Researcher: The target is an HTH domain protein from Natrialba magadii: MSHSMQATSPRTTPDGHSDDKLAADGDADKLLSILTDTDCRAILETITDTDDYLSASEVSDSCDVPLSTTYRKLDLLTDAAVLEERLRIRRSGQHVSEYTQKLDEISIAIEMDGGVAVELTQ

The starting minibinder is: SPESSADFEALIARLHRALRRYRKEKSKGDGEEAFREAVEAFRELLKNYGILNSEEYRALMDMMEYYLDDEEVEEILKLARQ

A model of the two together, with the target as the first chain:
């Protein structure tokens, strides 16, 4: 099994900041899909504007996106490491997932050889 | 009314939780209980919305399809309508 031998980063990716440079590989298709999705953008915008943990129903209400769609898109964003999920136990004993921003910046570069590089900063 | 909205949101949360649990457990050869929980939550959603509006029902189906393969979706639909 090759942990660090994966050729996941573009050869010319700008070294912006952080340890997330390695996420500029096959995940680029996922990230571009997310950034072009209207609901995902509205959800991300709501969470970044609040700068706090929000439940799915709080996000749904704020974005005017149906709740089931909101759950699905939150999972997409979390699976792509754009959001972070935590489990919170309410006073009622009810377990509720909450979401906050994990990713600070996405940079997209078109390289001289025609390749596309995506870089994440956390 | 808050009770109606809270009941609907609780059912969606139950369904979501059951679907995520099922996906996690089925790779280990398990998940029967989580699948049954998903059926029960979906059935309650259908019961309370005998004729769901096309947008909300479509969103609900899209959510289920994210976690389930075609055969599993068909099975939930079959079981929930009994």
């Amino acid at each position: 099994m090759s942990h660090s031998m994966q050729a996941t980063s573009p050869r010319t990716t700008p070294d912006g900041h952080s340890d997330d440079k390695l996420a500029a590989d096959g995940d680029a298709d996922k990230l571009l899909s997310i950034l072009t999705d209207t609901d995902c953008r509205a959800i991300l915008e709501t969470i970044t504007d609040t700068d706090d943990y929000l439940s799915a129903s709080e996000v749904s209400d704020s974005c005017d996106v149906p709740l089931s769609t909101t759950y699905r898109k939150l999972d997409l964003l979390t699976d792509a490491a754009v959001l972070e999920e935590r489990l919170r136990i309410r006073r009622s004993g009810q377990h509720v997932s909450e979401y906050t921003q994990k990713l600070d910046e996405i940079s997209i570069a078109i390289e001289m050889d025609g390749g596309v590089a995506v870089e994440l900063t956390q | 009314s808050p009770e109606s909205s809270a009941d609907f949101e609780a059912l969606i949360a139950r369904l979501h939780r059951a679907l995520r649990r099922y996906r996690k457990e089925k790779s280990k050869g398990d998940g029967e209980e989580a699948f049954r929980e998903a059926v029960e939550a979906f059935r309650e959603l259908l019961k309370n919305y005998g004729i769901l509006n096309s947008e909300e029902y479509r969103a609900l189906m899209d959510m289920m399809e994210y976690y389930l393969d075609d055969e599993e979706v068909e099975e939930i639909l079959k079981l929930a309508r009994q």

Modeller: Every structure and binding outcome here is a computational prediction, not a measurement.

Researcher: What does A59Q+L60K+Y66L do to the binder?

Modeller: Predicted binding is greatly reduced, with no reliable pose. In the starting parent, all three lie in helix 3: A59 grazes the target, L60's backbone hydrogen-bonds to target S68, and Y66 packs against target R72 and L76 and hydrogen-bonds to D79. Which mutation matters is unclear.

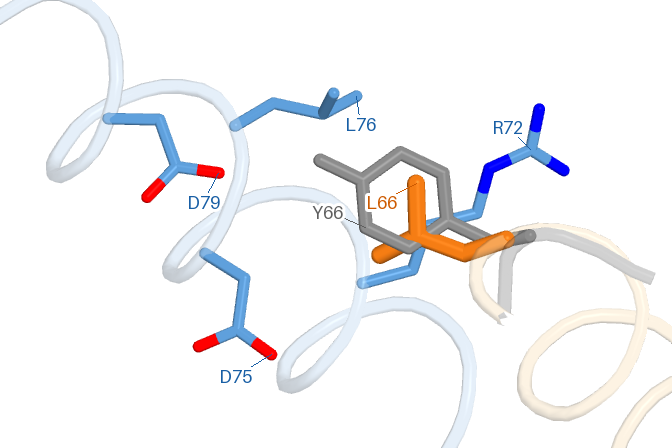
Y66L near target R72, L76 and D79, with the old side chain gray, the new one orange and target residues blue. Here and below, any dashes link polar atoms that lie close in one sampled model; a bond that most other predictions lack is treated as absent in the text.

Researcher: And E55W+L60K+Y67N?

Modeller: The predicted effect is strongly negative, again without a dependable pose. Asparagine may be too short to keep Y67's hydrogen bond to target D75, though L60K is common to both mutants.

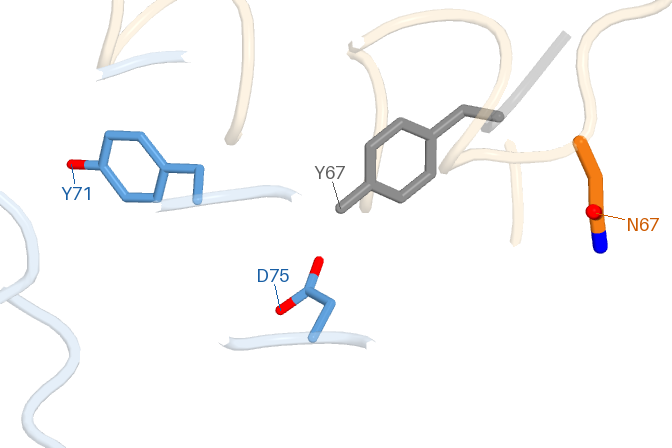
Y67N, overlaid on the parent's pose, near target Y71 and D75.

Researcher: What about L52V+E55R+L60I?

Modeller: This is predicted to stabilize the complex and becomes the parent. E55 had no lasting contact, whereas R55 hydrogen-bonds to the backbone of target D64 and packs against P66. A long, positive side chain plausibly suits that acidic loop. Loop residue 52 stays off the interface, I60 only brushes target S68, and Y66 loses its bond to target D79.

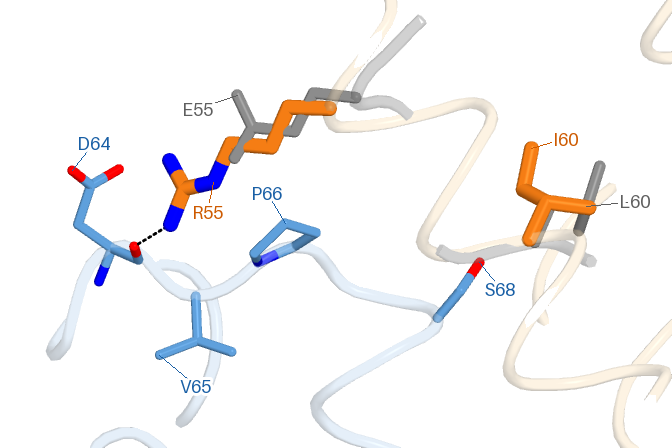
E55R and L60I beside target D64, P66 and S68.

Researcher: How does I12W+H16I+R20H in helix 1 fare?

Modeller: It is computed to be highly unfavorable, leaving the pose uncertain. The parent's I12 rests on target L67, S68 and Y71, H16 meets Y71 and hydrogen-bonds to D75, and R20 forms salt bridges with D75 and E85. Tryptophan may crowd the first patch, and isoleucine cannot supply H16's bond.

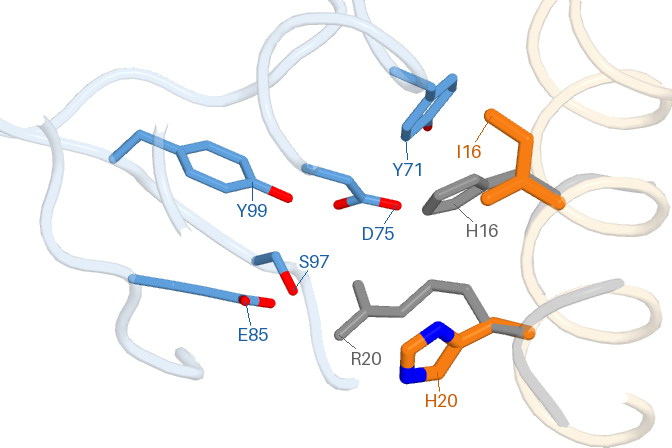
R20H and H16I, overlaid on the parent's pose, near target Y71, D75 and E85.

Researcher: And I12L+R20I+I60V?

Modeller: Predicted binding is sharply reduced, and no trustworthy pose emerges. Two mutations are conservative, so I suspect R20I, which puts an uncharged side chain opposite two target carboxylates.

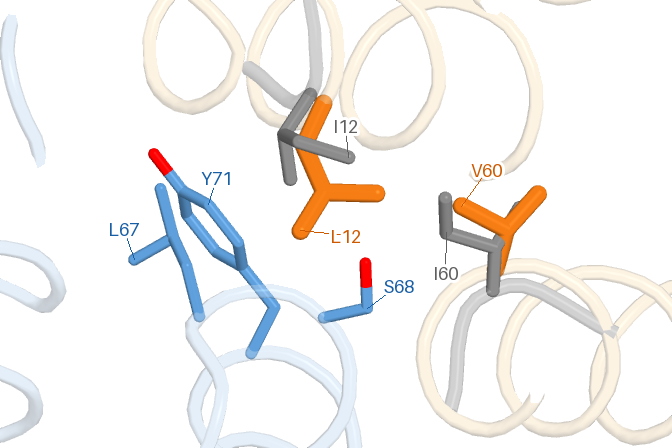
I12L and I60V, overlaid on the parent's pose, near target L67, S68 and Y71.

Researcher: What happens with I12L+I60L+Y66E?

Modeller: The predicted effect is strongly negative. L12 keeps isoleucine's contacts and L60 regains the backbone bond to target S68. E66 still touches target R72 but loses L76, suggesting that an acid is a poor substitute for the ring.

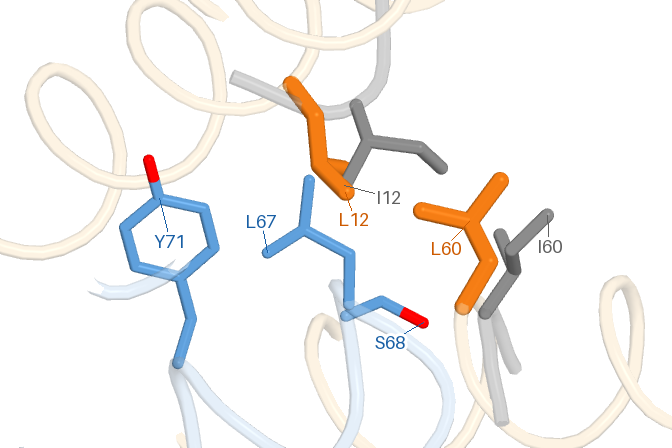
I12L and I60L beside target L67, S68 and Y71.

Researcher: And A59G+Y66F+L77I?

Modeller: It is predicted to destabilize the complex. F66 preserves packing on target R72 and L76, G59 trades contact with target P66 for a backbone bond to S68, and residue 77 in helix 4 stays off the interface. These contacts don't explain the decline.

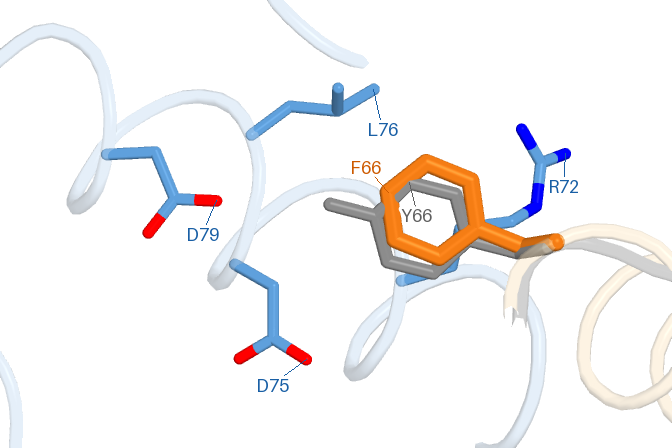
Y66F near target R72, L76 and D79.

Researcher: What about S54E+E72D?

Modeller: Predicted binding is improved, so both are carried forward. Neither position, in helices 3 and 4 respectively, contacts the target steadily before or after, so the gain may be indirect.

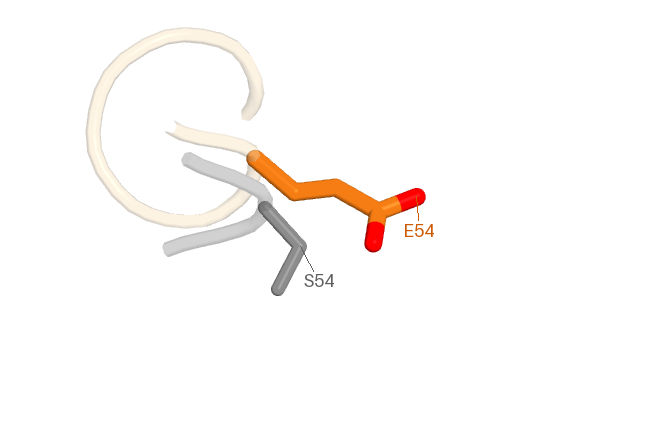
S54E, with no target residue close enough to draw.

Researcher: How about A13E+R20H+E56K?

Modeller: That is computed to be very unfavorable. H20, shorter and mostly neutral, merely grazes target D75 and E85, and K56 loses a light touch on target P66. E13 packs on target Y71 and binder R23 gains a salt bridge to target D79, apparently without compensating.

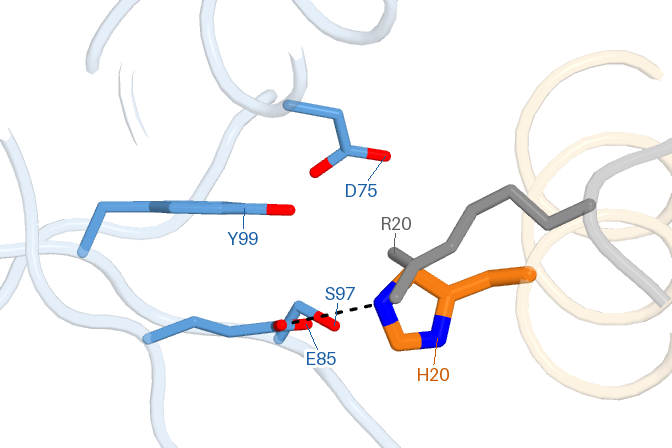
R20H near target D75 and E85.

Researcher: And R20K+R23H+Y66I?

Modeller: A large destabilization is predicted. K20 forms salt bridges with target D75 and D79 instead of D75 and E85, so positive charge alone may not suffice. However, H23 also loses a faint contact with target D79, and I66 misses target L76.

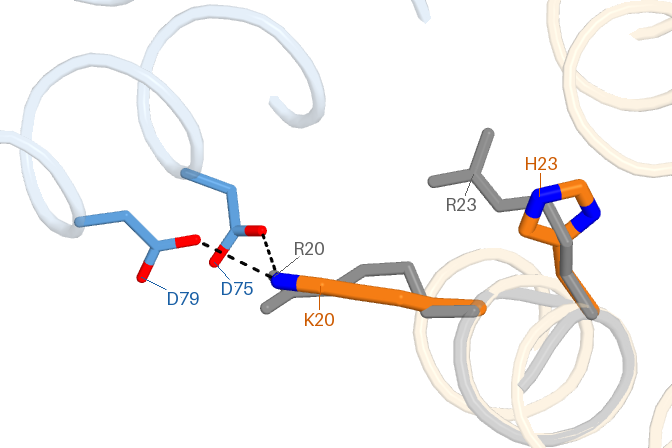
R20K and R23H near target D75 and D79, with the parent overlaid on the mutant's pose.

Researcher: What does E9L+R20N do?

Modeller: Predicted binding is much reduced, with no credible pose. The parent's E9 packs on target L67 and hydrogen-bonds to S57, although it lies near the like-charged D61. Leucine would remove both repulsion and bond, while asparagine cannot make R20's salt bridges.

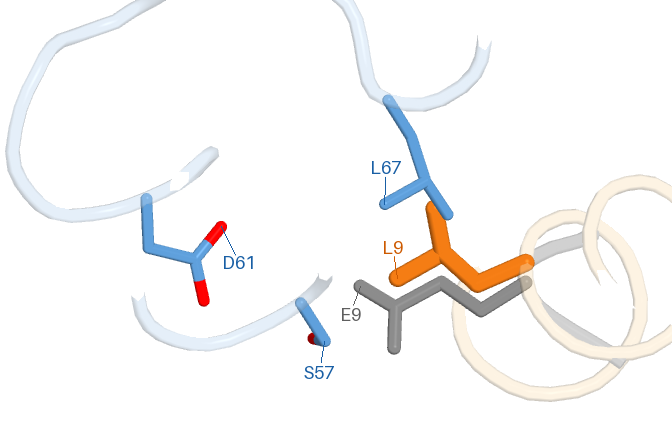
E9L, overlaid on the parent's pose, near target S57, D61 and L67.

Researcher: And R23M+A59S+Y66E?

Modeller: The predicted effect is negative. S59 keeps alanine's packing on target P66 and adds hydrogen bonds to S68 and T69. But M23 loses touch with target D79, and E66 again misses target L76, which may outweigh the new bonds.

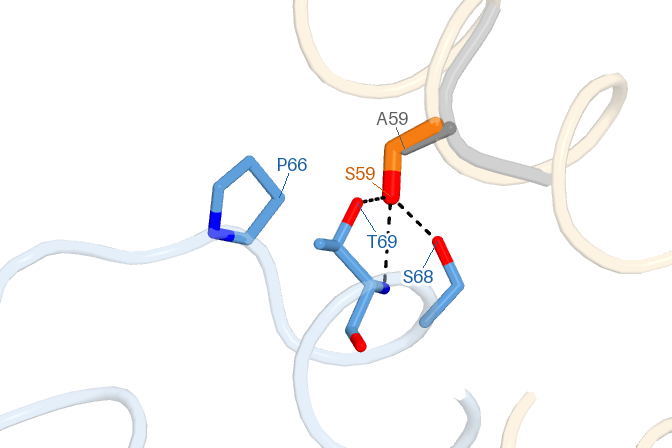
A59S beside target P66, S68 and T69.

Researcher: What about H16Q+R20L?

Modeller: It is predicted to destabilize the complex severely, and the pose is unreliable. Both parent residues bond to target D75. Glutamine might still do so but lacks a ring to lay against target Y71, and leucine offers no charge.

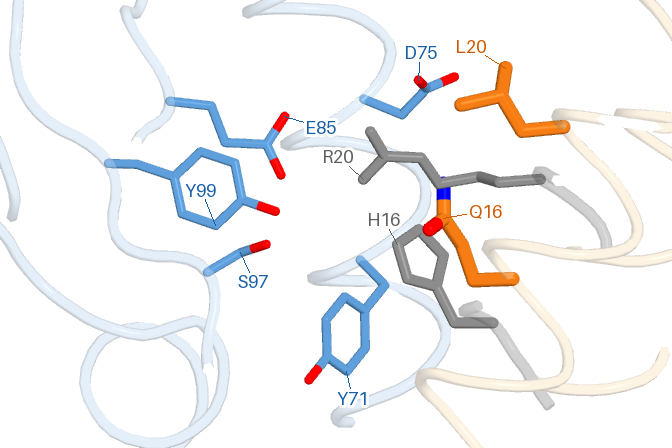
H16Q and R20L, overlaid on the parent's pose, near target Y71, D75 and E85.

Researcher: And A59G+E65P+Y66F?

Modeller: This is computed to be favorable and becomes the parent. F66 retains target R72 and L76, while G59 gives up target P66 and skims S68 and T69. Binder E56 now packs on target P66 and L67 and hydrogen-bonds to L67's backbone. Residue 65 makes no steady contact, but proline may reshape helix 3. A59G+Y66F fared worse alongside L77I in an earlier parent, so context seems to matter.

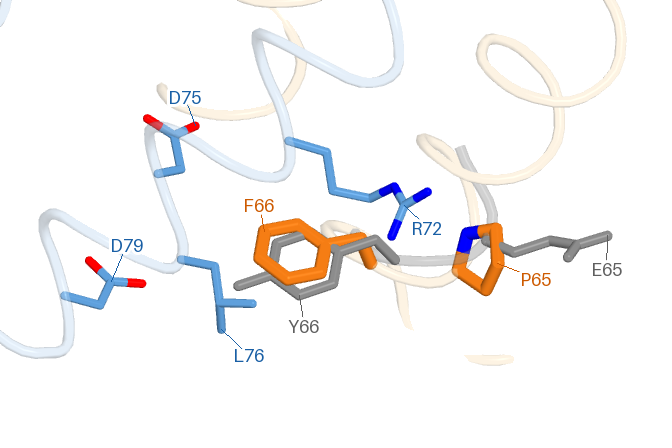
Y66F and E65P near target R72 and L76.

Researcher: How does P2N+L11A fare?

Modeller: Predicted binding is heavily reduced, with no convincing pose. Neither helix 1 residue has a stable target contact in the parent. Perhaps L11 supports the binder's own fold.

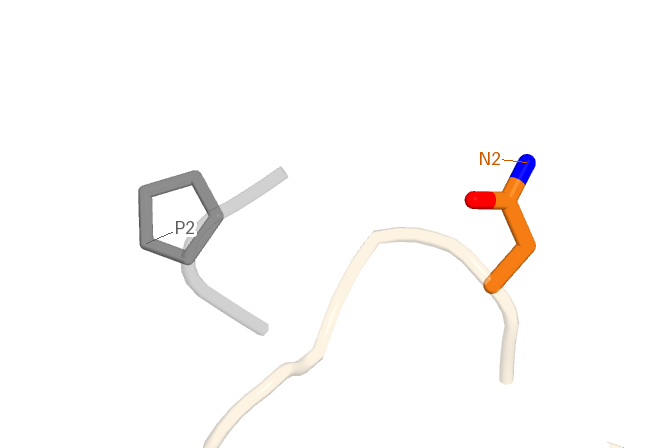
P2N, overlaid on the parent's pose, with no target residue near enough to draw.

Researcher: And R55Y+M63E?

Modeller: The predicted effect is strongly negative, and the pose becomes uncertain. Tyrosine removes R55's charge beside target D64, while glutamate puts a charge where M63 packs against target S68. Either could be responsible.

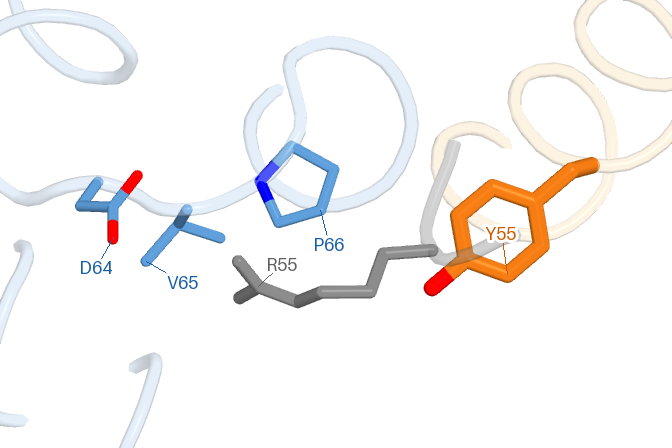
R55Y, overlaid on the parent's pose, near target D64, V65 and P66.

Researcher: What about E44L+I51S?

Modeller: Predicted binding is essentially unchanged, and the parent stays. These positions, in helix 2 and the following loop, remain off the interface.

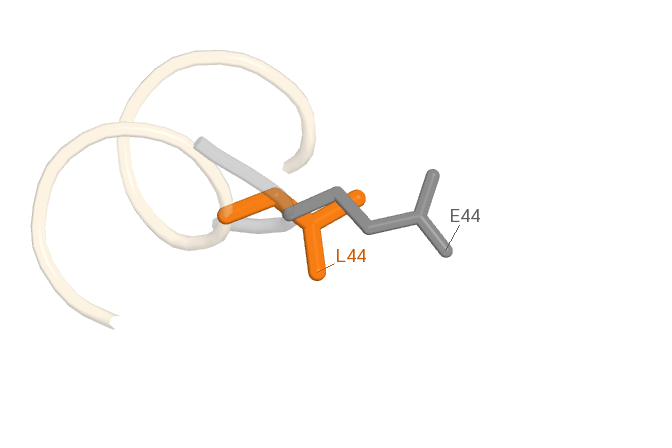
E44L, with no target residue within drawing range.

Researcher: And A13G+M61L?

Modeller: That is computed to be unfavorable. Residue 13 brushes target Y71 either way, and residue 61 has no steady contact. Glycine may loosen helix 1, but the contacts offer no explanation.

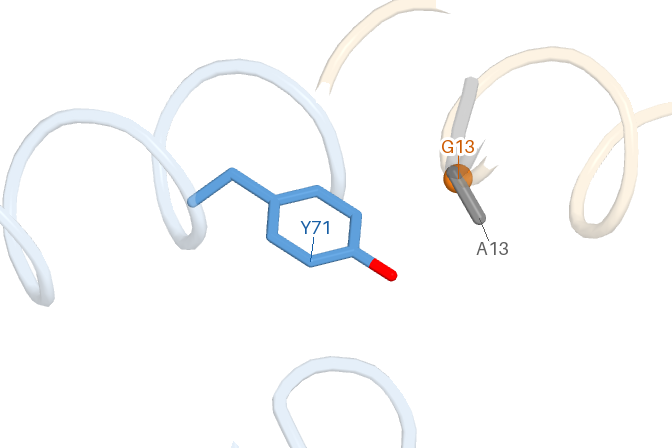
A13G beside target Y71.

Researcher: Which design is best overall?

Modeller: The one carrying L52V+S54E+E55R+A59G+L60I+E65P+Y66F+E72D, with a confidently modelled interface and predicted binding far better than at the start: SPESSADFEALIARLHRALRRYRKEKSKGDGEEAFREAVEAFRELLKNYGIVNEREYRGIMDMMPFYLDDEDVEEILKLARQ

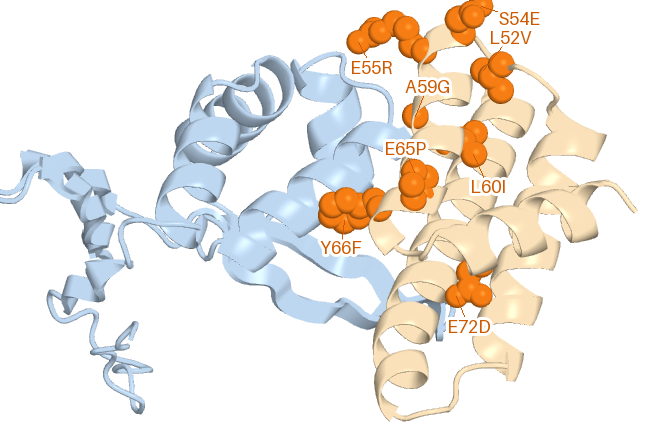
The final complex, with the target pale blue, the binder pale orange and side chains that differ from the start as orange spheres.

Researcher: What does this target want from a binder?

Modeller: The predictions favor two helices covering the target's helix from L67 to L76. On binder helix 1, they favor aliphatic I12 against target L67 and Y71, H16 for packing on Y71 and bonding to D75, and R20 bridging D75 and E85. E9 adds a hydrogen bond to target S57.

On helix 3, they favor R55 at the target's D64–P66 loop, E56 bonding to target L67 and S68, and hydrophobic M63 against S68, which I60's backbone also binds. D62 pairs with target R72, an aromatic ring at 66 covers R72 and L76, and Y67 bonds to D75.

The predictions argue against replacing R20, even with lysine, against non-aromatic residues at 66, and against assuming that positions outside the interface are free to change. Every mutant combined mutations, so each single-residue preference remains an inference.